Scientist: The target is the 16S rRNA (guanine(966)-N(2))-methyltransferase RsmD from the Terrabacteria group.

Target sequence: MRINAGKYRNHNIEMTNLETTRETSDKVRQAIFNLIGQFFDGEVVLDLFAGSGAMGLEAISRGASKAYFNDINAKALEVVKKNIAKLRVDDQCELKNLDYKAYLESSNQKFDIIFLDPPYKMNNVDEILKLIKEKNLLAQKGIIAFEMETQTNPESQYYSILKDRSYGIKRVVIYEGEK

Starting minibinder: QISFDEFEDIFDEAAGRASNRKDFYLQLYEALRENGFDDYTARQLVEAGEENGLQTADEYYDFFQQQ

The predicted pose of the binder on its target:
Amino acid sequence: MRINAGKYRNHNIEMTNLETTRETSDKVRQAIFNLIGQFFDGEVVLDLFAGSGAMGLEAISRGASKAYFNDINAKALEVVKKNIAKLRVDDQCELKNLDYKAYLESSNQKFDIIFLDPPYKMNNVDEILKLIKEKNLLAQKGIIAFEMETQTNPESQYYSILKDRSYGIKRVVIYEGEK
Amino acid sequence: QISFDEFEDIFDEAAGRASNRKDFYLQLYEALRENGFDDYTARQLVEAGEENGLQTADEYYDFFQQQ
Repeated sequence: MRINAGKYRNHNIEMTNLETTRETSDKVRQAIFNLIGQFFDGEVVLDLFAGSGAMGLEAISRGASKAYFNDINAKALEVVKKNIAKLRVDDQCELKNLDYKAYLESSNQKFDIIFLDPPYKMNNVDEILKLIKEKNLLAQKGIIAFEMETQTNPESQYYSILKDRSYGIKRVVIYEGEK
Repeated sequence: QISFDEFEDIFDEAAGRASNRKDFYLQLYEALRENGFDDYTARQLVEAGEENGLQTADEYYDFFQQQ
């Protein structure tokens, strides 16, 4: 897979085998940036279910200042580390190998953009959003890009939906923080 | 008229050629021209997008649809 845009465009990164079975297509990844913006000016991002780190690394390439990566799968984080080293962006990246709840509960960092692509069968859209809200992890004017299956109910008690678009069997929902 | 999906593809082309935000405006102009927009329309869309702080493909599309 290649970084699509920005400073590191056309650089190759490694994908995990898990990403080839559950992961966002290149088309859906591009669509997320079409919905949230093509380029950034120093935003701090979270890739909570990182996989190979494709979303967070693309954001760095497009101008994010720092990306935080979490995944419960240690093998996925080894791929993230390899990709970070290949791009030489180590000083812009922090990694954790935690369950997502533990990550959110332990974090004191505010994020401008949070990418959520939880594993199949996690029927916990609003549970994740609740934790983000209660821990005050979304910066003012921040957004959450939530990739889910098209049939998933995206409604939330905690964040308003700014955008909601389907791409075949996948759905991308953009939630907005308080203005 | 162009569909949003077709417009989104132009945005993807422009982004895939751009190294930063300033370069993106140039690449968006070029991608629009390559996809049948005339010089005046392409310039106005990119200039309006920059001047009005448009960030997303749908914001540019909505602006274009009102022209």

Colleague: Every structure and every statement about binding here comes from computation, not from measurement.

Scientist: What does asparagine in place of the binder's Arg21 do?

Colleague: Predicted affinity falls. From helix 2, the arginine forms a salt bridge with the target's Asp41 and a hydrogen bond to the backbone of its Phe39. Asparagine still rests against Phe39 but makes neither bond, probably because it is short and uncharged.

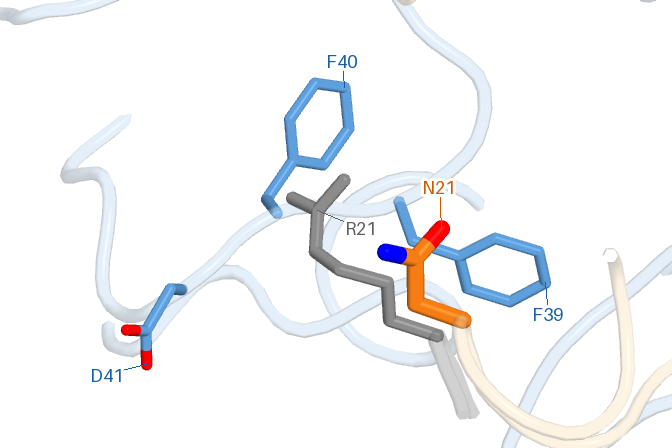
Asparagine (orange) in place of Arg21 (gray), with the target's Phe39, Phe40 and Asp41 in blue. These views use one predicted model apiece and draw its polar contacts as dashes; a bond that most other predictions lack is treated as absent in the text.

Scientist: How about tryptophan in place of Phe4 and tyrosine in place of Phe11, both in helix 1?

Colleague: The modelled interface deteriorates. Tryptophan lies against the target's Arg165, as phenylalanine does. Tyrosine keeps the contact with the target's Gln38 and also reaches its Asn34, while the binder's Glu8 stops nestling against Asn34. This round cannot separate the two swaps.

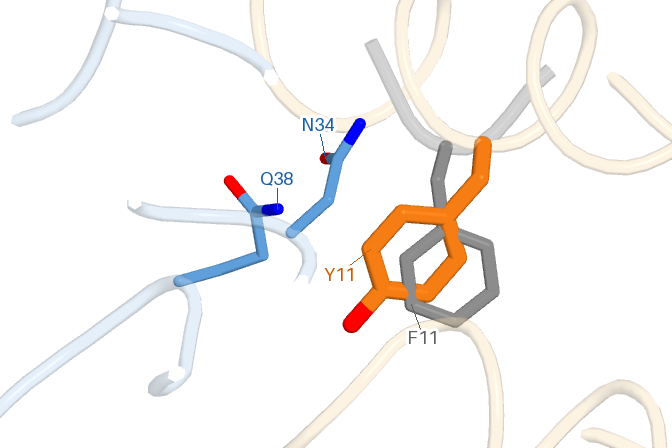
Tyrosine in place of Phe11, with the target's Asn34 and Gln38.

Scientist: And serine in place of Asp58, in helix 4?

Colleague: The modelled interaction gets weaker. Aspartate lies alongside the target's Lys163 and forms a salt bridge with it, whereas serine offers only a hydrogen bond. A neutral hydroxyl seems a poor substitute for a negative charge beside that lysine.

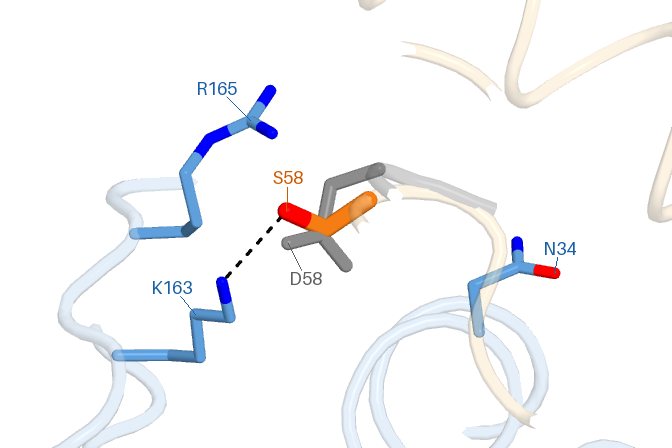
Serine in place of Asp58, with the target's Asn34, Lys163 and Arg165.

Scientist: What happens with tyrosine in place of Ser19, in the loop after helix 1?

Colleague: Predicted affinity holds about steady. Both residues hydrogen-bond to the target's Lys7, backbone to backbone. The ring adds contact with that lysine, but brings no evident benefit.

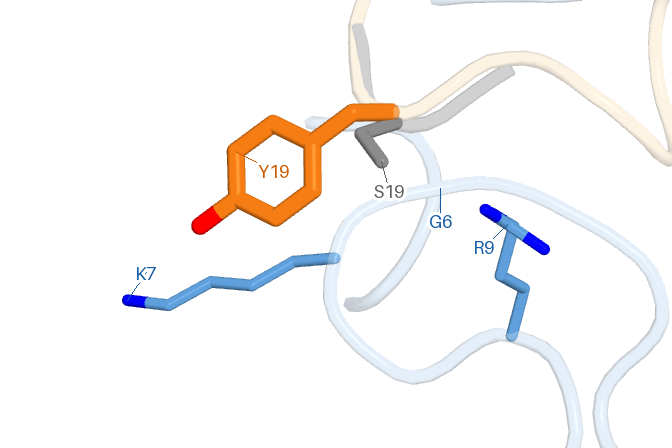
Tyrosine in place of Ser19, with the target's Gly6, Lys7 and Arg9.

Scientist: Suppose we pair leucine in place of Asn20 with glutamate in place of Gln55?

Colleague: Predicted affinity falls. Both are loop positions at the fringe of the interface. Residue 20 only grazes the target's Phe39 either way, and the faint contacts of residue 55 shift from the target's Gly37–Phe39 stretch to Ile36–Gln38. That does little to explain the loss, and either swap could be responsible.

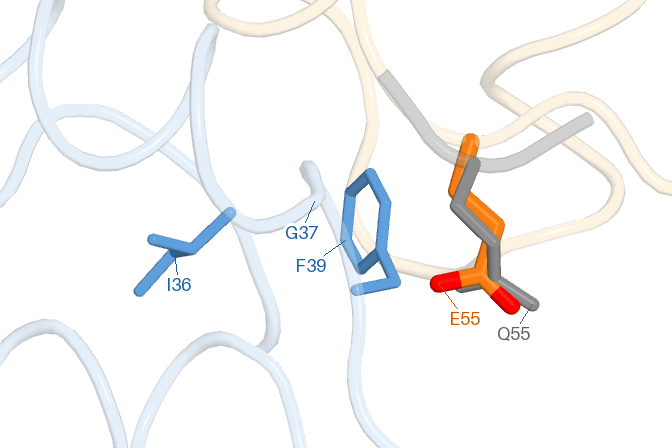
Glutamate in place of Gln55, with the target's Ile36, Gly37 and Phe39.

Scientist: What about tyrosine in place of Phe11 on its own?

Colleague: The modelled interface deteriorates, so this swap is unfavorable even without Trp4. Either ring sits against the target's Gln38, and the contacts show no cause. Perhaps the added hydroxyl is partly shielded from water without finding a partner.

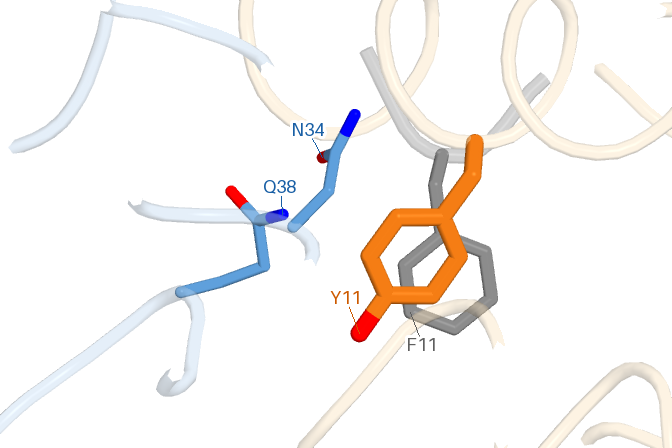
Tyrosine in place of Phe11, with the target's Asn34 and Gln38.

Scientist: And glycine in place of Ser19?

Colleague: The modelled interaction stays much the same, and the backbone hydrogen bond to the target's Lys7 survives. Since serine, tyrosine and glycine fare alike, this position appears to contribute through its main chain.

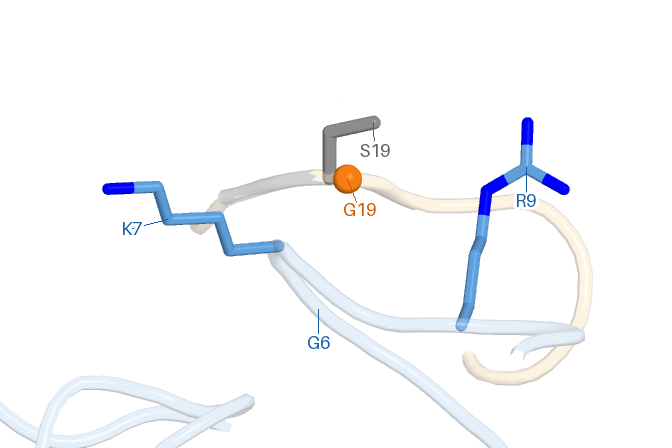
Glycine in place of Ser19, with the target's Gly6, Lys7 and Arg9.

Scientist: What comes of valine in place of Ala57, in helix 4?

Colleague: Predicted affinity rises, and this design becomes the reference. Like alanine, valine leans on the target's Asn34 and shares a backbone hydrogen bond with it, although the binder's Glu8 loses its snug fit against that residue. With no new partner to explain the gain, my inference is that two extra methyl groups fill the space beside Asn34 better.

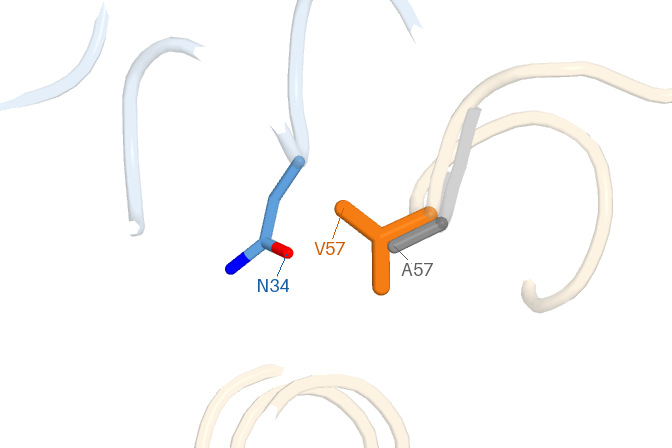
Valine in place of Ala57, with the target's Asn34.

Scientist: Keeping Val57, what do histidine in place of Phe4 and leucine in place of Gly16 give?

Colleague: The modelled interaction gets much weaker. Histidine fails to hold phenylalanine's contact with the target's Arg165. The binder's Asp5 also loses a salt bridge to that arginine, though its Asp58 gains one, and its Glu8 lets go of the target's Tyr167. Where glycine just brushes the target's Asn4 and Arg9, leucine presses against Asn4 and Gln30. Helix 1 may be sitting less well, but I can't assign that to one swap.

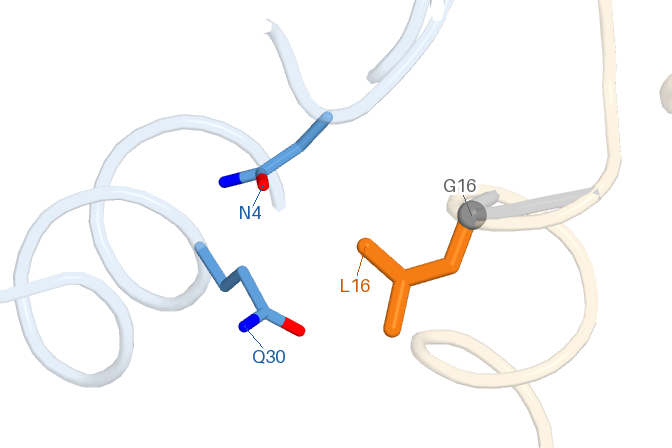
Leucine in place of Gly16, with the target's Asn4 and Gln30.

Scientist: How does lysine in place of Glu50, in helix 3, fare?

Colleague: The modelled interface improves, so Lys50 joins Val57 in the reference. Neither glutamate nor lysine makes lasting contact with the target. Elsewhere, the binder's Glu8 settles back against the target's Asn34 but eases off its Tyr167, and the binder's Phe11 eases off the target's Gln38. These shifts don't account for the gain. Reversing a charge on this very acidic binder might help indirectly.

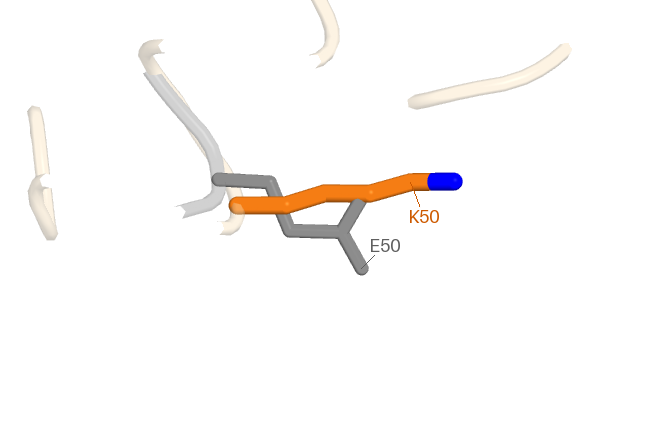
Lysine in place of Glu50, with no target residue near enough to draw.

Scientist: From that reference, what about aspartate in place of Phe4?

Colleague: Predicted affinity falls sharply. An acid might seem a natural partner for the target's Arg165, yet aspartate makes no stable contact with the target, and the binder's Glu8 loses a hydrogen bond to the target's Asn34. Phenylalanine probably supplies a broad surface for the arginine to lie on, which a short carboxylate cannot.

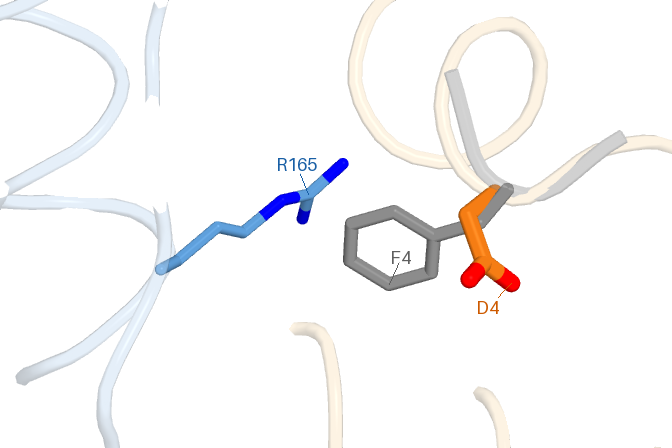
Aspartate in place of Phe4, with the target's Arg165.

Scientist: And asparagine in place of Asp12, in helix 1?

Colleague: The modelled interaction gets weaker. Both side chains touch the target's Gln30 and hydrogen-bond to its Asn34, so the contacts leave this unexplained. The amide may simply suit these surroundings less well, which need not mean that a charge is required.

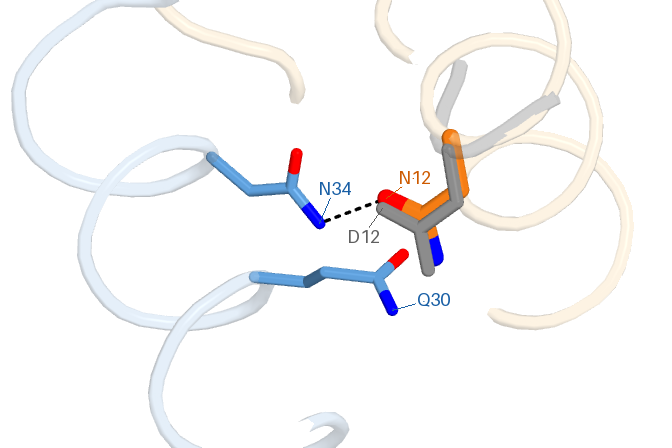
Asparagine in place of Asp12, with the target's Gln30 and Asn34.

Scientist: What does glycine in place of Ala18 do to the loop?

Colleague: The modelled interface deteriorates severely. The backbone hydrogen bond to the target's Gly6 remains, but removing alanine's methyl group removes the contact with the target's Phe39. Glycine may also loosen the loop. Unlike position 19, this one seems to need a side chain.

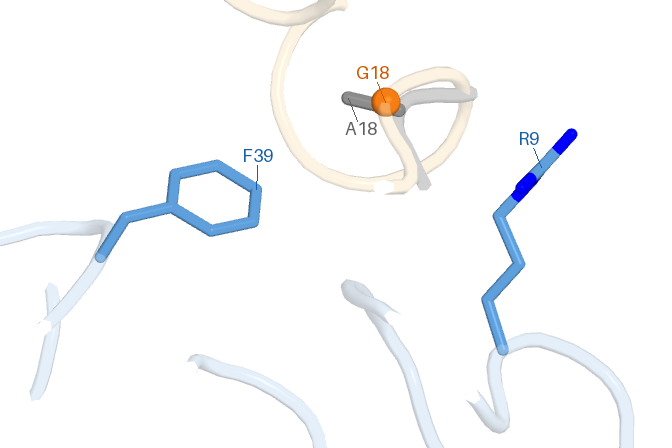
Glycine in place of Ala18, with the target's Arg9 and Phe39.

Scientist: How about leucine in place of Gln55 together with leucine in place of Val57?

Colleague: Predicted affinity falls a long way. Leu57 keeps valine's backbone bond and side-chain contact with the target's Asn34, while Leu55 skims the target's Gly37 and Gln38 but no longer its Phe39. The binder's Phe11 and Ala15 gain contact with Gln38, and its Glu8 fits less closely against Asn34. Leucine may be too bulky at 57, or the polar glutamine may matter at 55, but the contacts don't settle it.

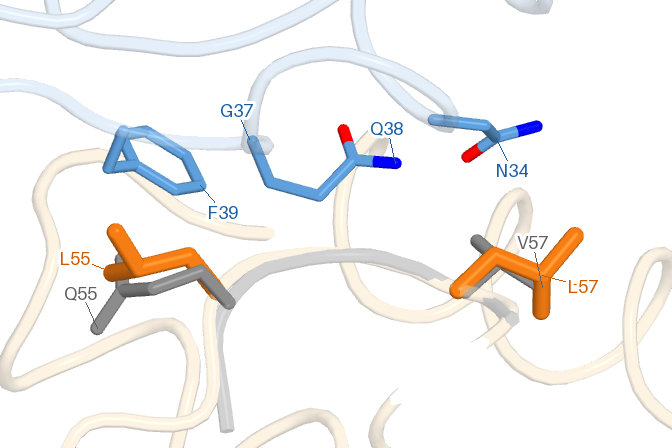
Leucines in place of Val57 and Gln55, with the target's Asn34, Gly37, Gln38 and Phe39.

Scientist: And alanine in place of Asp12 with serine in place of Ala18?

Colleague: The modelled interaction gets stronger, and both swaps enter the reference. Ala12 still touches the target's Gln30 but gives up the hydrogen bond to its Asn34. Ser18 preserves alanine's contacts with the target's Gly6 and Phe39. The binder's Phe11 now meets Asn34, and its Glu8 trades its earlier contacts with Asn34 for a backbone hydrogen bond and returns to lie against the target's Tyr167. A smaller residue 12 may let helix 1 settle better, though neither swap can be credited alone.

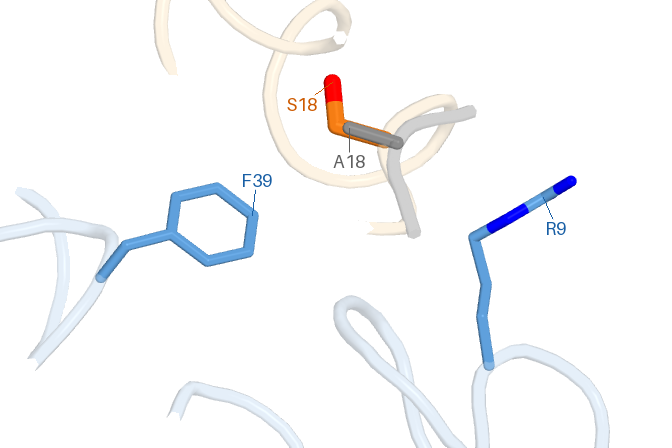
Serine in place of Ala18, with the target's Arg9 and Phe39.

Scientist: Which design is best overall?

Colleague: That one, carrying Ala12, Ser18, Lys50 and Val57. Its predicted affinity is far above the starting design's, and its interface is modelled with confidence.

Final sequence: QISFDEFEDIFAEAAGRSSNRKDFYLQLYEALRENGFDDYTARQLVEAGKENGLQTVDEYYDFFQQQ

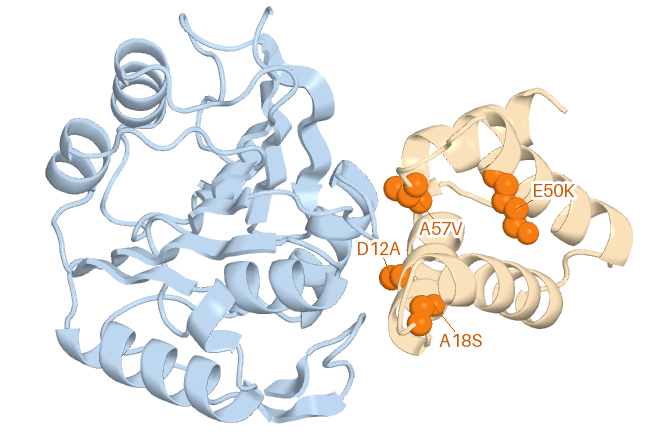
The whole final complex, with the target pale blue, the binder pale orange and the side chains that differ from the start as orange spheres.

Scientist: So what does this target want from a binder?

Colleague: The predictions favor charged partners for the target's Asp41 and Lys163, supplied by the binder's Arg21 and Asp58. At the target's Arg165 they favor phenylalanine at binder position 4, with the acidic Asp5 and Glu8 forming salt bridges in the final model.

Around the target's Asn34, Gln38 and Phe39, they favor close nonpolar contact from the binder's Phe11, Val57 and Phe24, though Phe24 is never varied. Binder position 18 does well with a small side chain against Phe39, while position 19 bonds through its backbone and tolerates very different sizes. Alanine at 12 and serine at 18 are supported as a pair, and lysine at 50 helps without a direct contact.

On the binder, the predictions argue against short neutral replacements at 21 and 58, aspartate at 4, tyrosine at 11, asparagine at 12 and glycine at 18. Tryptophan or histidine at 4, glutamate at 55 and leucine at 16, 20, 55 or 57 appear only in unfavorable pairs, so they call for caution without being individually ruled out.